Designing a minibinder against a Pseudidiomarina Toprim domain

The target is a Toprim domain-containing protein from Pseudidiomarina.

Target sequence: MTDQAASLRAWAAKQERPNEIQDTVPATNADAAKRTVMVLDNTPAGSVKATENYTNVFTRWADQGRKWVGSPAQWQFVQVGPNHPELTDIAQQCRYWAIWIDNDLDGFKRAYTCLKALAATGQVKQVLALHEPIRSRRGLLSNLQQVAQNYFDLQLLVFSD

Starting binder: SRERLTPEQRAAALRAAMAFRRGGRRFIRENRRLAREDPEEFEWVARQYLINYLIFLDLYRNS

The two are predicted to dock like this:
């Protein structure tokens, strides 16, 4: 509870200054500079899970008064699969990560696979959980949090309290 | 690479996997009424046991 709030502020602060990742796209203005979150999403091929889903989560959190979100428009999301052949190289260059957790039981197994893939890179310490509201399934999120912390040395940040 | 659990962590993962397997079998055996009266909730709970069993078994086997 209280520890997660401090962790969320620290996570948000890292997102504001990702200057070690210098893929200098020819940006046309400074207002286009957004905070980038890499999202591992192991949804089956052909799923229409798009960055719109991730943005909708941030919008819902902003509407709930979570101040660290700020404006949802200041965030951009880049989806990557857990089996990406260069995942470790990406994790060396990108500091901010999330996983997408579908609202079904197989979604939790896929989320575990994503956590395991991130842990195997050795480069990620904090991971944001992106999910739709899960009122009757909170025990599974808590179990994933415990697995991440106790077995992967990862802090899975969950906001559905 | 830090892919190794300690022997204690490996033992704990295996114990957790077996506890979820036993709990799931017990739940199925003891909740036949729930299976008739609310099959969606019964399936959800039974599958929670299965998914946790598979996760902790994977931790044990791949560490």
């Amino acid at each position: 509870m209280t520890d997660q709030a401090a962790s969320l502020r620290a996570w948000a602060a890292k997102q504001e200054r990702p200057n070690e990742i210098q893929d200098t796209v020819p940006a046309t203005n400074a207002d286009a500079a957004k905070r980038t979150v890499m999202v591992l999403d192991n949804t089956p091929a052909g799923s229409v899970k798009a960055t719109e889903n991730y943005t909708n989560v941030f919008t819902r959190w902003a509407d709930q008064g979570r101040k660290w979100v700020g404006s949802p428009a200041q965030w951009q999301f880049v989806q990557v699969g857990p089996n990406h052949p260069e995942l470790t190289d990406i994790a060396q260059q990108c500091r901010y990560w999330a996983i997408w957790i579908d609202n079904d039981l197989d979604g939790f197994k896929r989320a575990y696979t994503c956590l395991k893939a991130l842990a195997a890179t050795g480069q990620v310490k904090q991971v944001l959980a992106l999910h739709e509201p899960i009122r009757s399934r909170r025990g599974l999120l808590s179990n994933l949090q415990q697995v991440a912390q106790n077995y992967f040395d990862l802090q899975l940040l969950v906001f559905s309290d | 690479s830090r892919e190794r659990l300690t022997p204690e962590q490996r033992a704990a993962a295996l114990r957790a996997a077996m506890a979820f397997r036993r709990g799931g079998r017990r739940f199925i055996r003891e909740n036949r009424r729930l299976a008739r009266e609310d099959p969606e909730e019964f399936e959800w709970v039974a599958r929670q046991y299965l998914i946790n069993y598979l996760i902790f078994l994977d931790l044990y086997r791949n560490s």

All structures and binding effects described here are computed, and none has been measured.

1. What do the binder mutations L5I/I55L/D58V do? Computed binding drops sharply, with no reliable pose. Leu5, in a loop, rested on the target's Tyr151, and Ile55, in the third helix, on its Tyr112. Nearby Asp58 packed against and hydrogen-bonded to Tyr112 and formed a salt bridge with the target's Lys116. Valine cannot make those polar bonds, though any of the mutations could contribute.

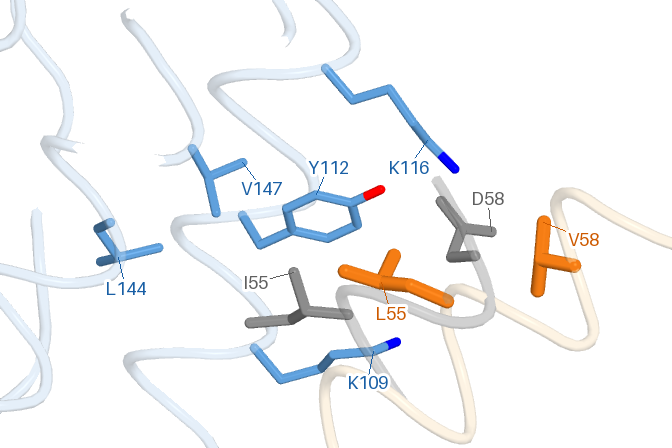
I55L/D58V overlaid on the earlier pose, with old side chains gray, new ones orange and target residues, including Tyr112 and Lys116, blue. Throughout, dashed lines are the polar contacts of just the one model drawn; a bond that most other predictions lack is treated as absent in the text.

2. How does A12L/D58W fare? It is predicted to be strongly deleterious, and its placement is uncertain. Ala12, in the binder's first helix, only grazed the target's Tyr151. Both replacements add bulk, and tryptophan removes the charge that paired with the target's Lys116.

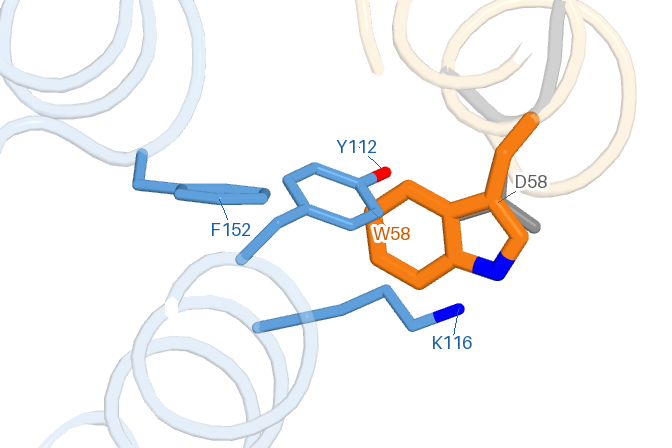
D58W overlaid on the earlier pose, near the target's Tyr112, Lys116 and Phe152.

3. What follows from R47F/Q48M/L59F? Computed binding falls steeply, leaving no trustworthy pose. In the binder's third helix, Arg47 paired with the target's Asp106, Gln48 lay against its Leu140, and Leu59 nestled among its Tyr112, Val147, Tyr151 and Phe152. Losing the salt bridge or crowding that cluster could each be costly.

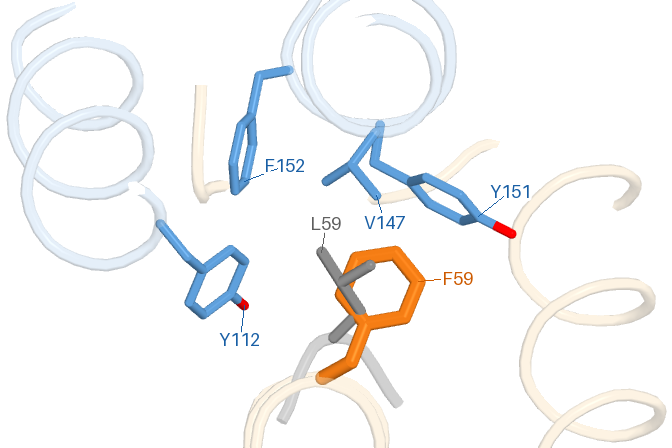
L59F overlaid on the earlier pose, among the target's Tyr112, Val147, Tyr151 and Phe152.

4. And D58E alone? It is predicted to be deleterious, with no dependable pose. Glutamate keeps the charge but is one carbon longer, which suggests that engaging the target's Tyr112 and Lys116 depends on aspartate's shorter reach.

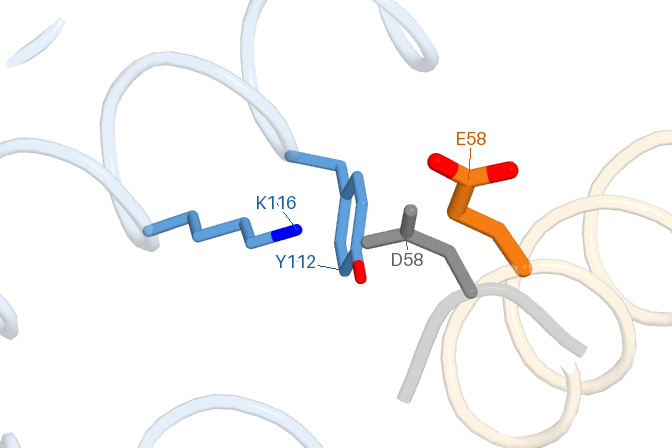
D58E beside the target's Tyr112 and Lys116.

5. What happens with A13W/I51G/I55F? Computed binding goes far down, and the binder cannot be placed reliably. Its Ala13, Ile51 and Ile55 packed on the target's Tyr151, Leu105 and Tyr112, respectively. Large rings may not fit at 13 and 55, while glycine removes a side chain and tends to loosen a helix.

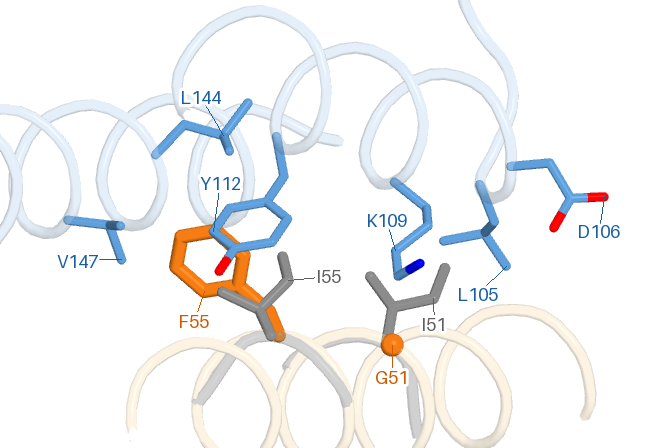
I55F/I51G overlaid on the earlier pose, near the target's Leu105, Lys109 and Tyr112.

6. Where does A13P/I55E/L59I lead? Computed binding goes down, and the pose is uncertain. Proline may disrupt the binder's first helix, glutamate puts a charge where Ile55 met the target's Tyr112, and isoleucine reshapes the well-surrounded position 59. Their effects cannot be separated.

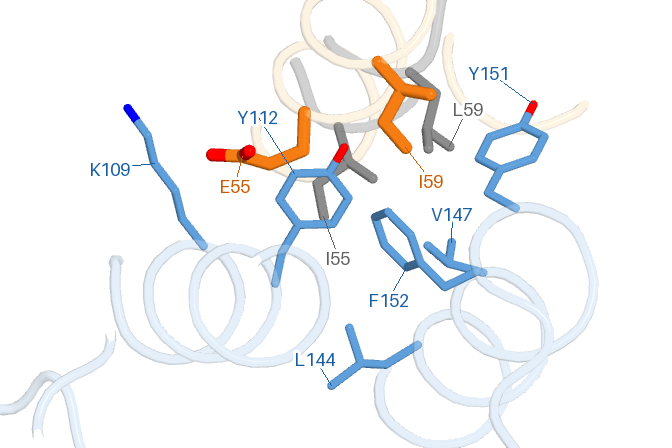
L59I/I55E near the target's Tyr112, Val147, Tyr151 and Phe152.

7. What about A13E/F20Y/L59Q? The set is predicted to be highly deleterious, with no credible pose. The binder's Ala13 and Leu59 both lay against the target's Tyr151, and polar replacements may suit that packing poorly. Phe20 only brushed the target's Asn143, and its mutation cannot be judged separately.

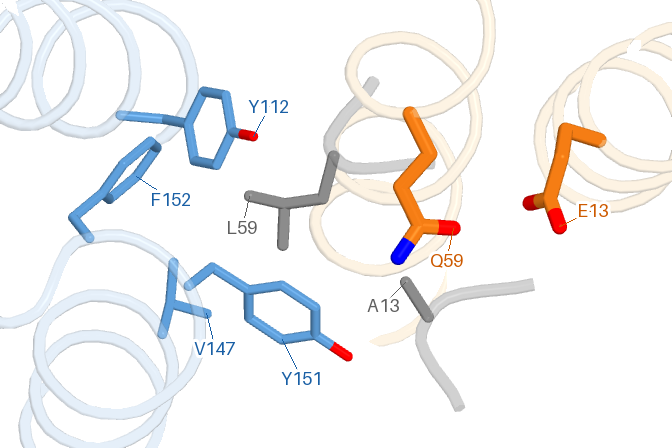
L59Q/A13E near the target's Tyr112, Val147, Tyr151 and Phe152.

8. How does the binder respond to L5E/D58S/L59I? Computed binding declines greatly, and no pose is convincing. Glutamate replaces a leucine that rested on the target's Tyr151, serine cannot form a salt bridge with its Lys116, and isoleucine, branched closer to the backbone, may fit the hydrophobic cluster less well.

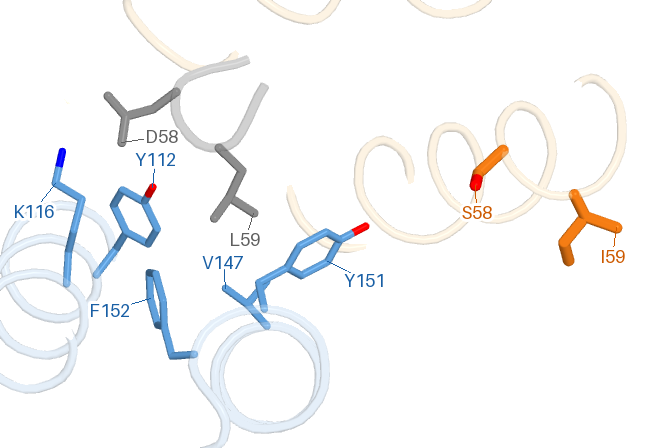
L59I/D58S overlaid on the earlier pose, near the target's Tyr112, Lys116, Tyr151 and Phe152.

9. What is the effect of L5E/R47M? It is predicted to be deleterious, again without a reliable pose. Methionine could still pack on the target's Leu105, as Arg47 did, but cannot pair with its Asp106. The new charge at binder position 5 may also contribute.

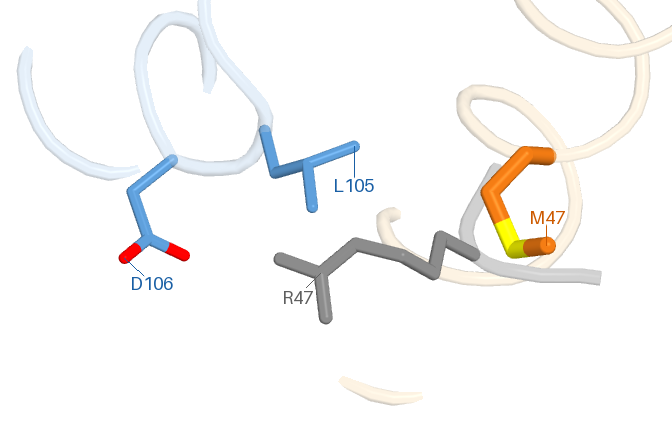
R47M beside the target's Leu105 and Asp106.

10. What does R32P change? It is predicted to be neutral, so the starting binder remains the best design so far. Position 32, in the second helix, makes no lasting target contact with either residue. The pose does shift: the binder's Trp44 gains packing on the target's Asn103 and Phe108, while its Gln9 loses a hydrogen bond to the backbone of the target's Asn150. These changes may offset each other.

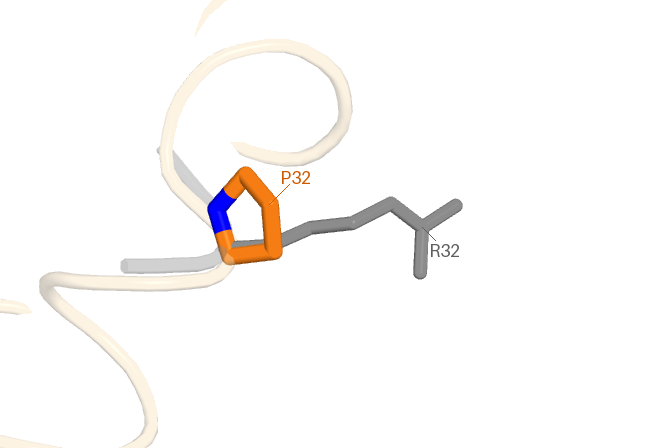
R32P with the old binder overlaid on the new pose, and no target residue close enough to draw.

11. How does I51F/D58M turn out? Computed binding is much lower, and the pose is unresolved. Phenylalanine enlarges the side chain that met the target's Leu105, while methionine gives up aspartate's polar bonds to its Tyr112 and Lys116.

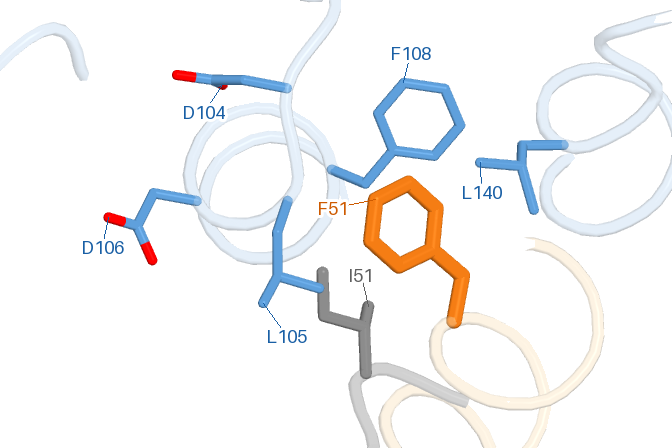
I51F near the target's Leu105, Asp106, Phe108 and Leu140.

12. What comes of A12S/Q48Y? Computed binding goes up, and this becomes the best design so far. Where alanine hardly reached the target's Tyr151, Ser12 hydrogen-bonds to it. Tyr48 keeps glutamine's packing on the target's Leu140, extends it to Gly139 and hydrogen-bonds to Asn143. A ring tipped with a hydroxyl seems suited to this partly greasy, partly polar patch, though either mutation could supply the gain.

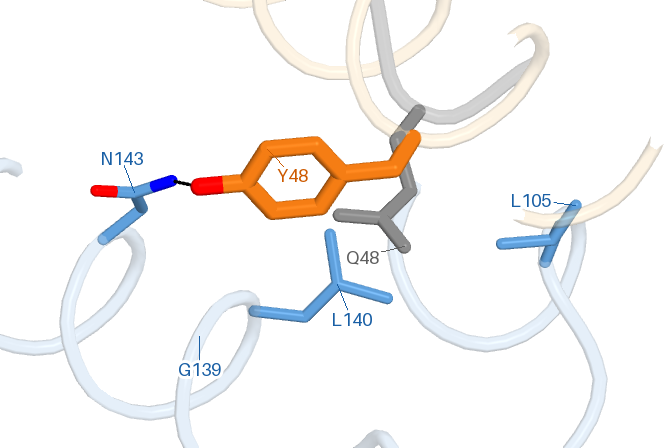
Q48Y near the target's Leu105, Gly139, Leu140 and Asn143.

13. What does I55K/F56M do to this new design? It is predicted to be severely deleterious, and no dependable pose emerges. Lysine brings a charge to the spot that packed on the target's Tyr112. Flexible methionine may cover the target's Val147 and Tyr151 less well than the ring of Phe56 did.

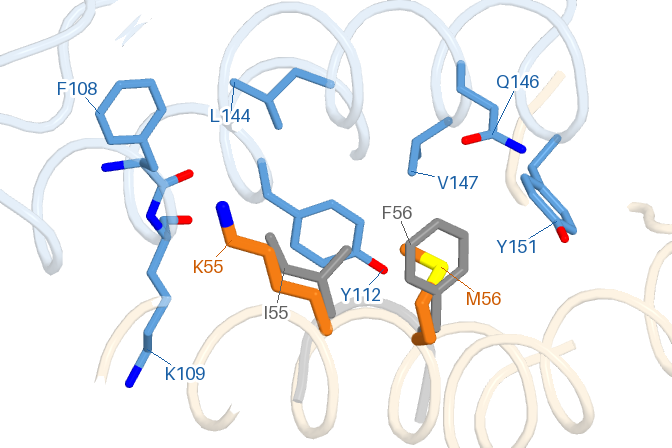
I55K/F56M overlaid on the earlier pose, near the target's Tyr112, Val147 and Tyr151.

14. How does I51Y/F56L compare? Computed binding goes down a long way. Ile51 had come to rest on the target's Lys109, whereas Tyr51 packs on its Leu105 and Leu140 and hydrogen-bonds to the Leu105 backbone. Leu56 keeps the target's Tyr151 but loses Val147, which the binder's Ile55 picks up. The salt bridge from the binder's Arg47 to Asp106 also disappears, so the losses apparently outweigh the new contacts.

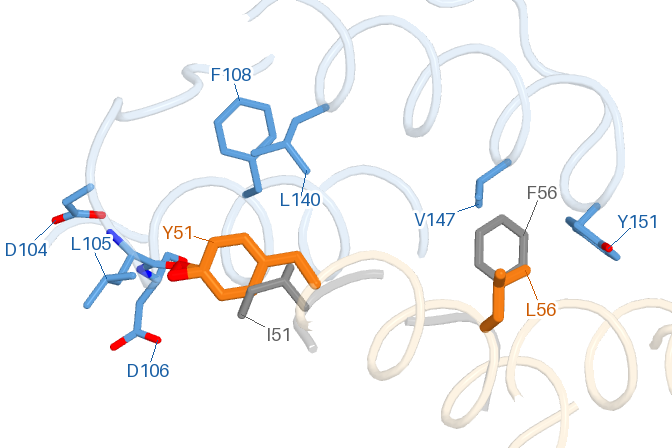
I51Y/F56L near the target's Leu105, Leu140, Val147 and Tyr151.

15. What results from L5F/N52E? The pair is predicted to be deleterious. Phe5 packs on the target's Tyr151 as leucine did. Glu52, in the third helix, keeps asparagine's packing and hydrogen bond with the target's Asn143 and also touches Leu140. The binder's Glu41 gains a salt bridge to the target's Arg137, but its Tyr48 loses the bond to Asn143. This trade does not clearly explain the decline.

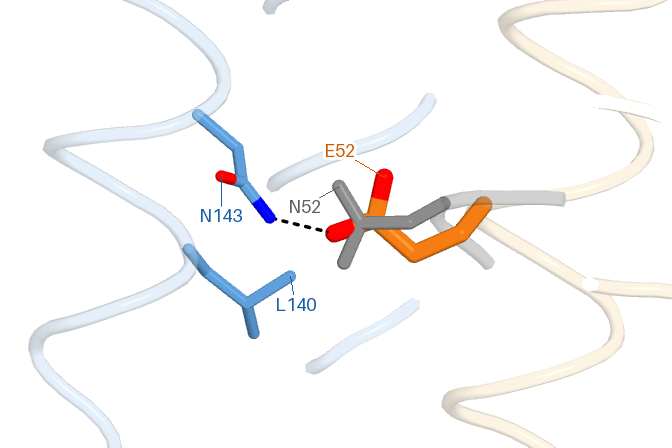
N52E beside the target's Leu140 and Asn143.

16. And F20Y/V45T/N62S? The set is predicted to be beneficial and is carried forward. Tyr20, in the first helix, hydrogen-bonds to the target's Asn143, which phenylalanine only skimmed. Ser62, near the binder's end, likewise turns a glancing contact with the target's Lys116 into a hydrogen bond. Position 45 has no persistent target contact before or after. The new hydroxyl bonds are a plausible cause, though no mutation is isolated. F20Y also appeared in round 7, so its partners there probably caused that drop.

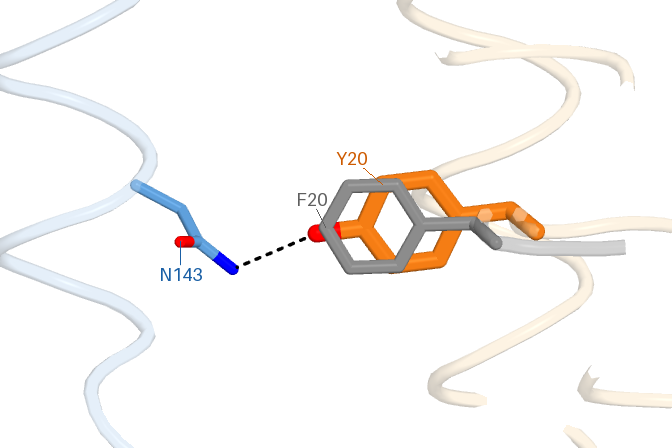
F20Y beside the target's Asn143.

17. What happens with Q9M/L59N? Computed binding falls heavily, with no reliable pose. Gln9, in the first helix, packed on the target's Tyr151 and hydrogen-bonded to the Asn150 backbone, a bond methionine's side chain cannot reproduce. Asn59 puts a polar amide into the hydrophobic cluster that leucine filled.

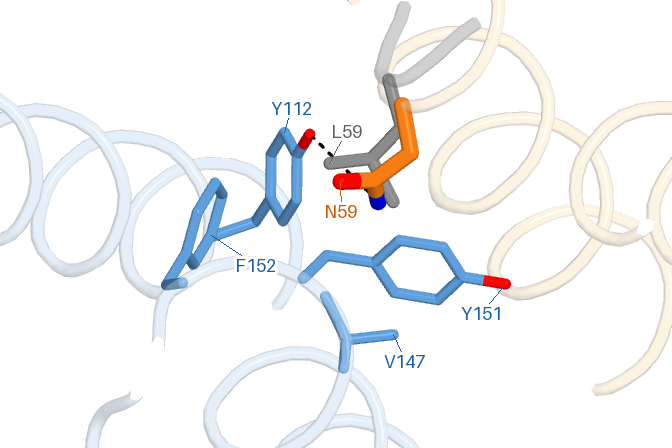
L59N among the target's Tyr112, Val147, Tyr151 and Phe152.

18. What does R47K do? Computed binding rises, and the mutation is kept. Lysine preserves the salt bridge to the target's Asp106 and packs on its Leu105, a contact Arg47 made at the start but no longer made in the best design so far. The slimmer side chain may serve both neighbors more easily.

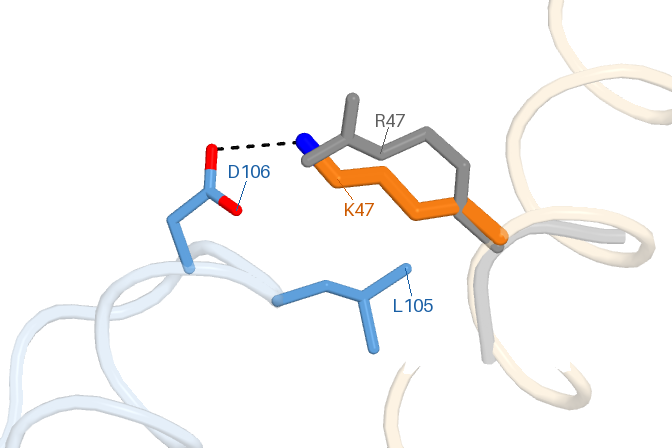
R47K beside the target's Leu105 and Asp106.

The best design overall carries A12S/F20Y/V45T/R47K/Q48Y/N62S. Its predicted binding is far better than the starting binder's, and its interface is modelled with confidence.

Final binder: SRERLTPEQRASALRAAMAYRRGGRRFIRENRRLAREDPEEFEWTAKYYLINYLIFLDLYRSS

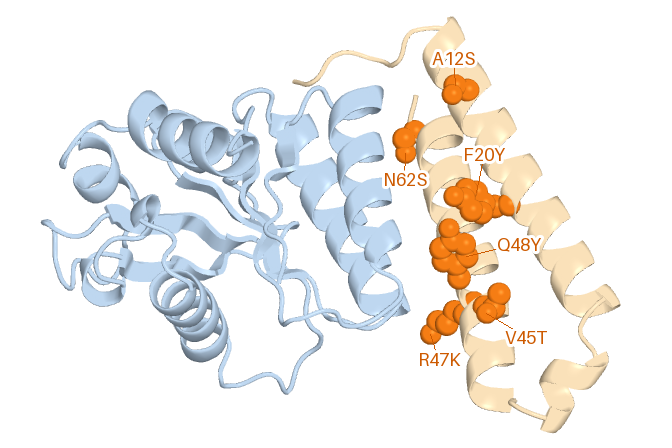
The final complex, with the target pale blue, the binder pale orange and side chains that differ from the start as orange spheres.

The predictions favor a binder whose third helix lays hydrophobic side chains along the target: Trp44 and Tyr48 on Leu105 and Leu140, Ile51 and Leu54 on Lys109, Ile55 on Tyr112, Phe56 on Val147 and Tyr151, and Leu59 among Tyr112, Tyr151 and Phe152. The binder's Leu5, Gln9 and Ala13 also pack on the target's Tyr151.

Around this core, they favor matched charges: the binder's Lys47 with the target's Asp106, Glu41 with Arg137, and a short acid, Asp58, with Lys116 and the hydroxyl of Tyr112. The binder's Ser12, Ser62 and Gln9 add hydrogen bonds to the target's Tyr151, Lys116 and Asn150 backbone, respectively. Tyrosines at 20 and 48 arrived in favorable rounds, but their bonds to the target's Asn143 are not evident in the final model, so those bonds are less certain.

The predictions argue against lengthening Asp58 or removing its charge, dropping the positive charge at 47, putting polar residues at 55 or 59, and replacing Ala13, Ile51, Ile55, Phe56 or Leu59 with the differently shaped residues tried here. Only the warning about lengthening Asp58 rests on a single mutation, and the others are inferred from combinations.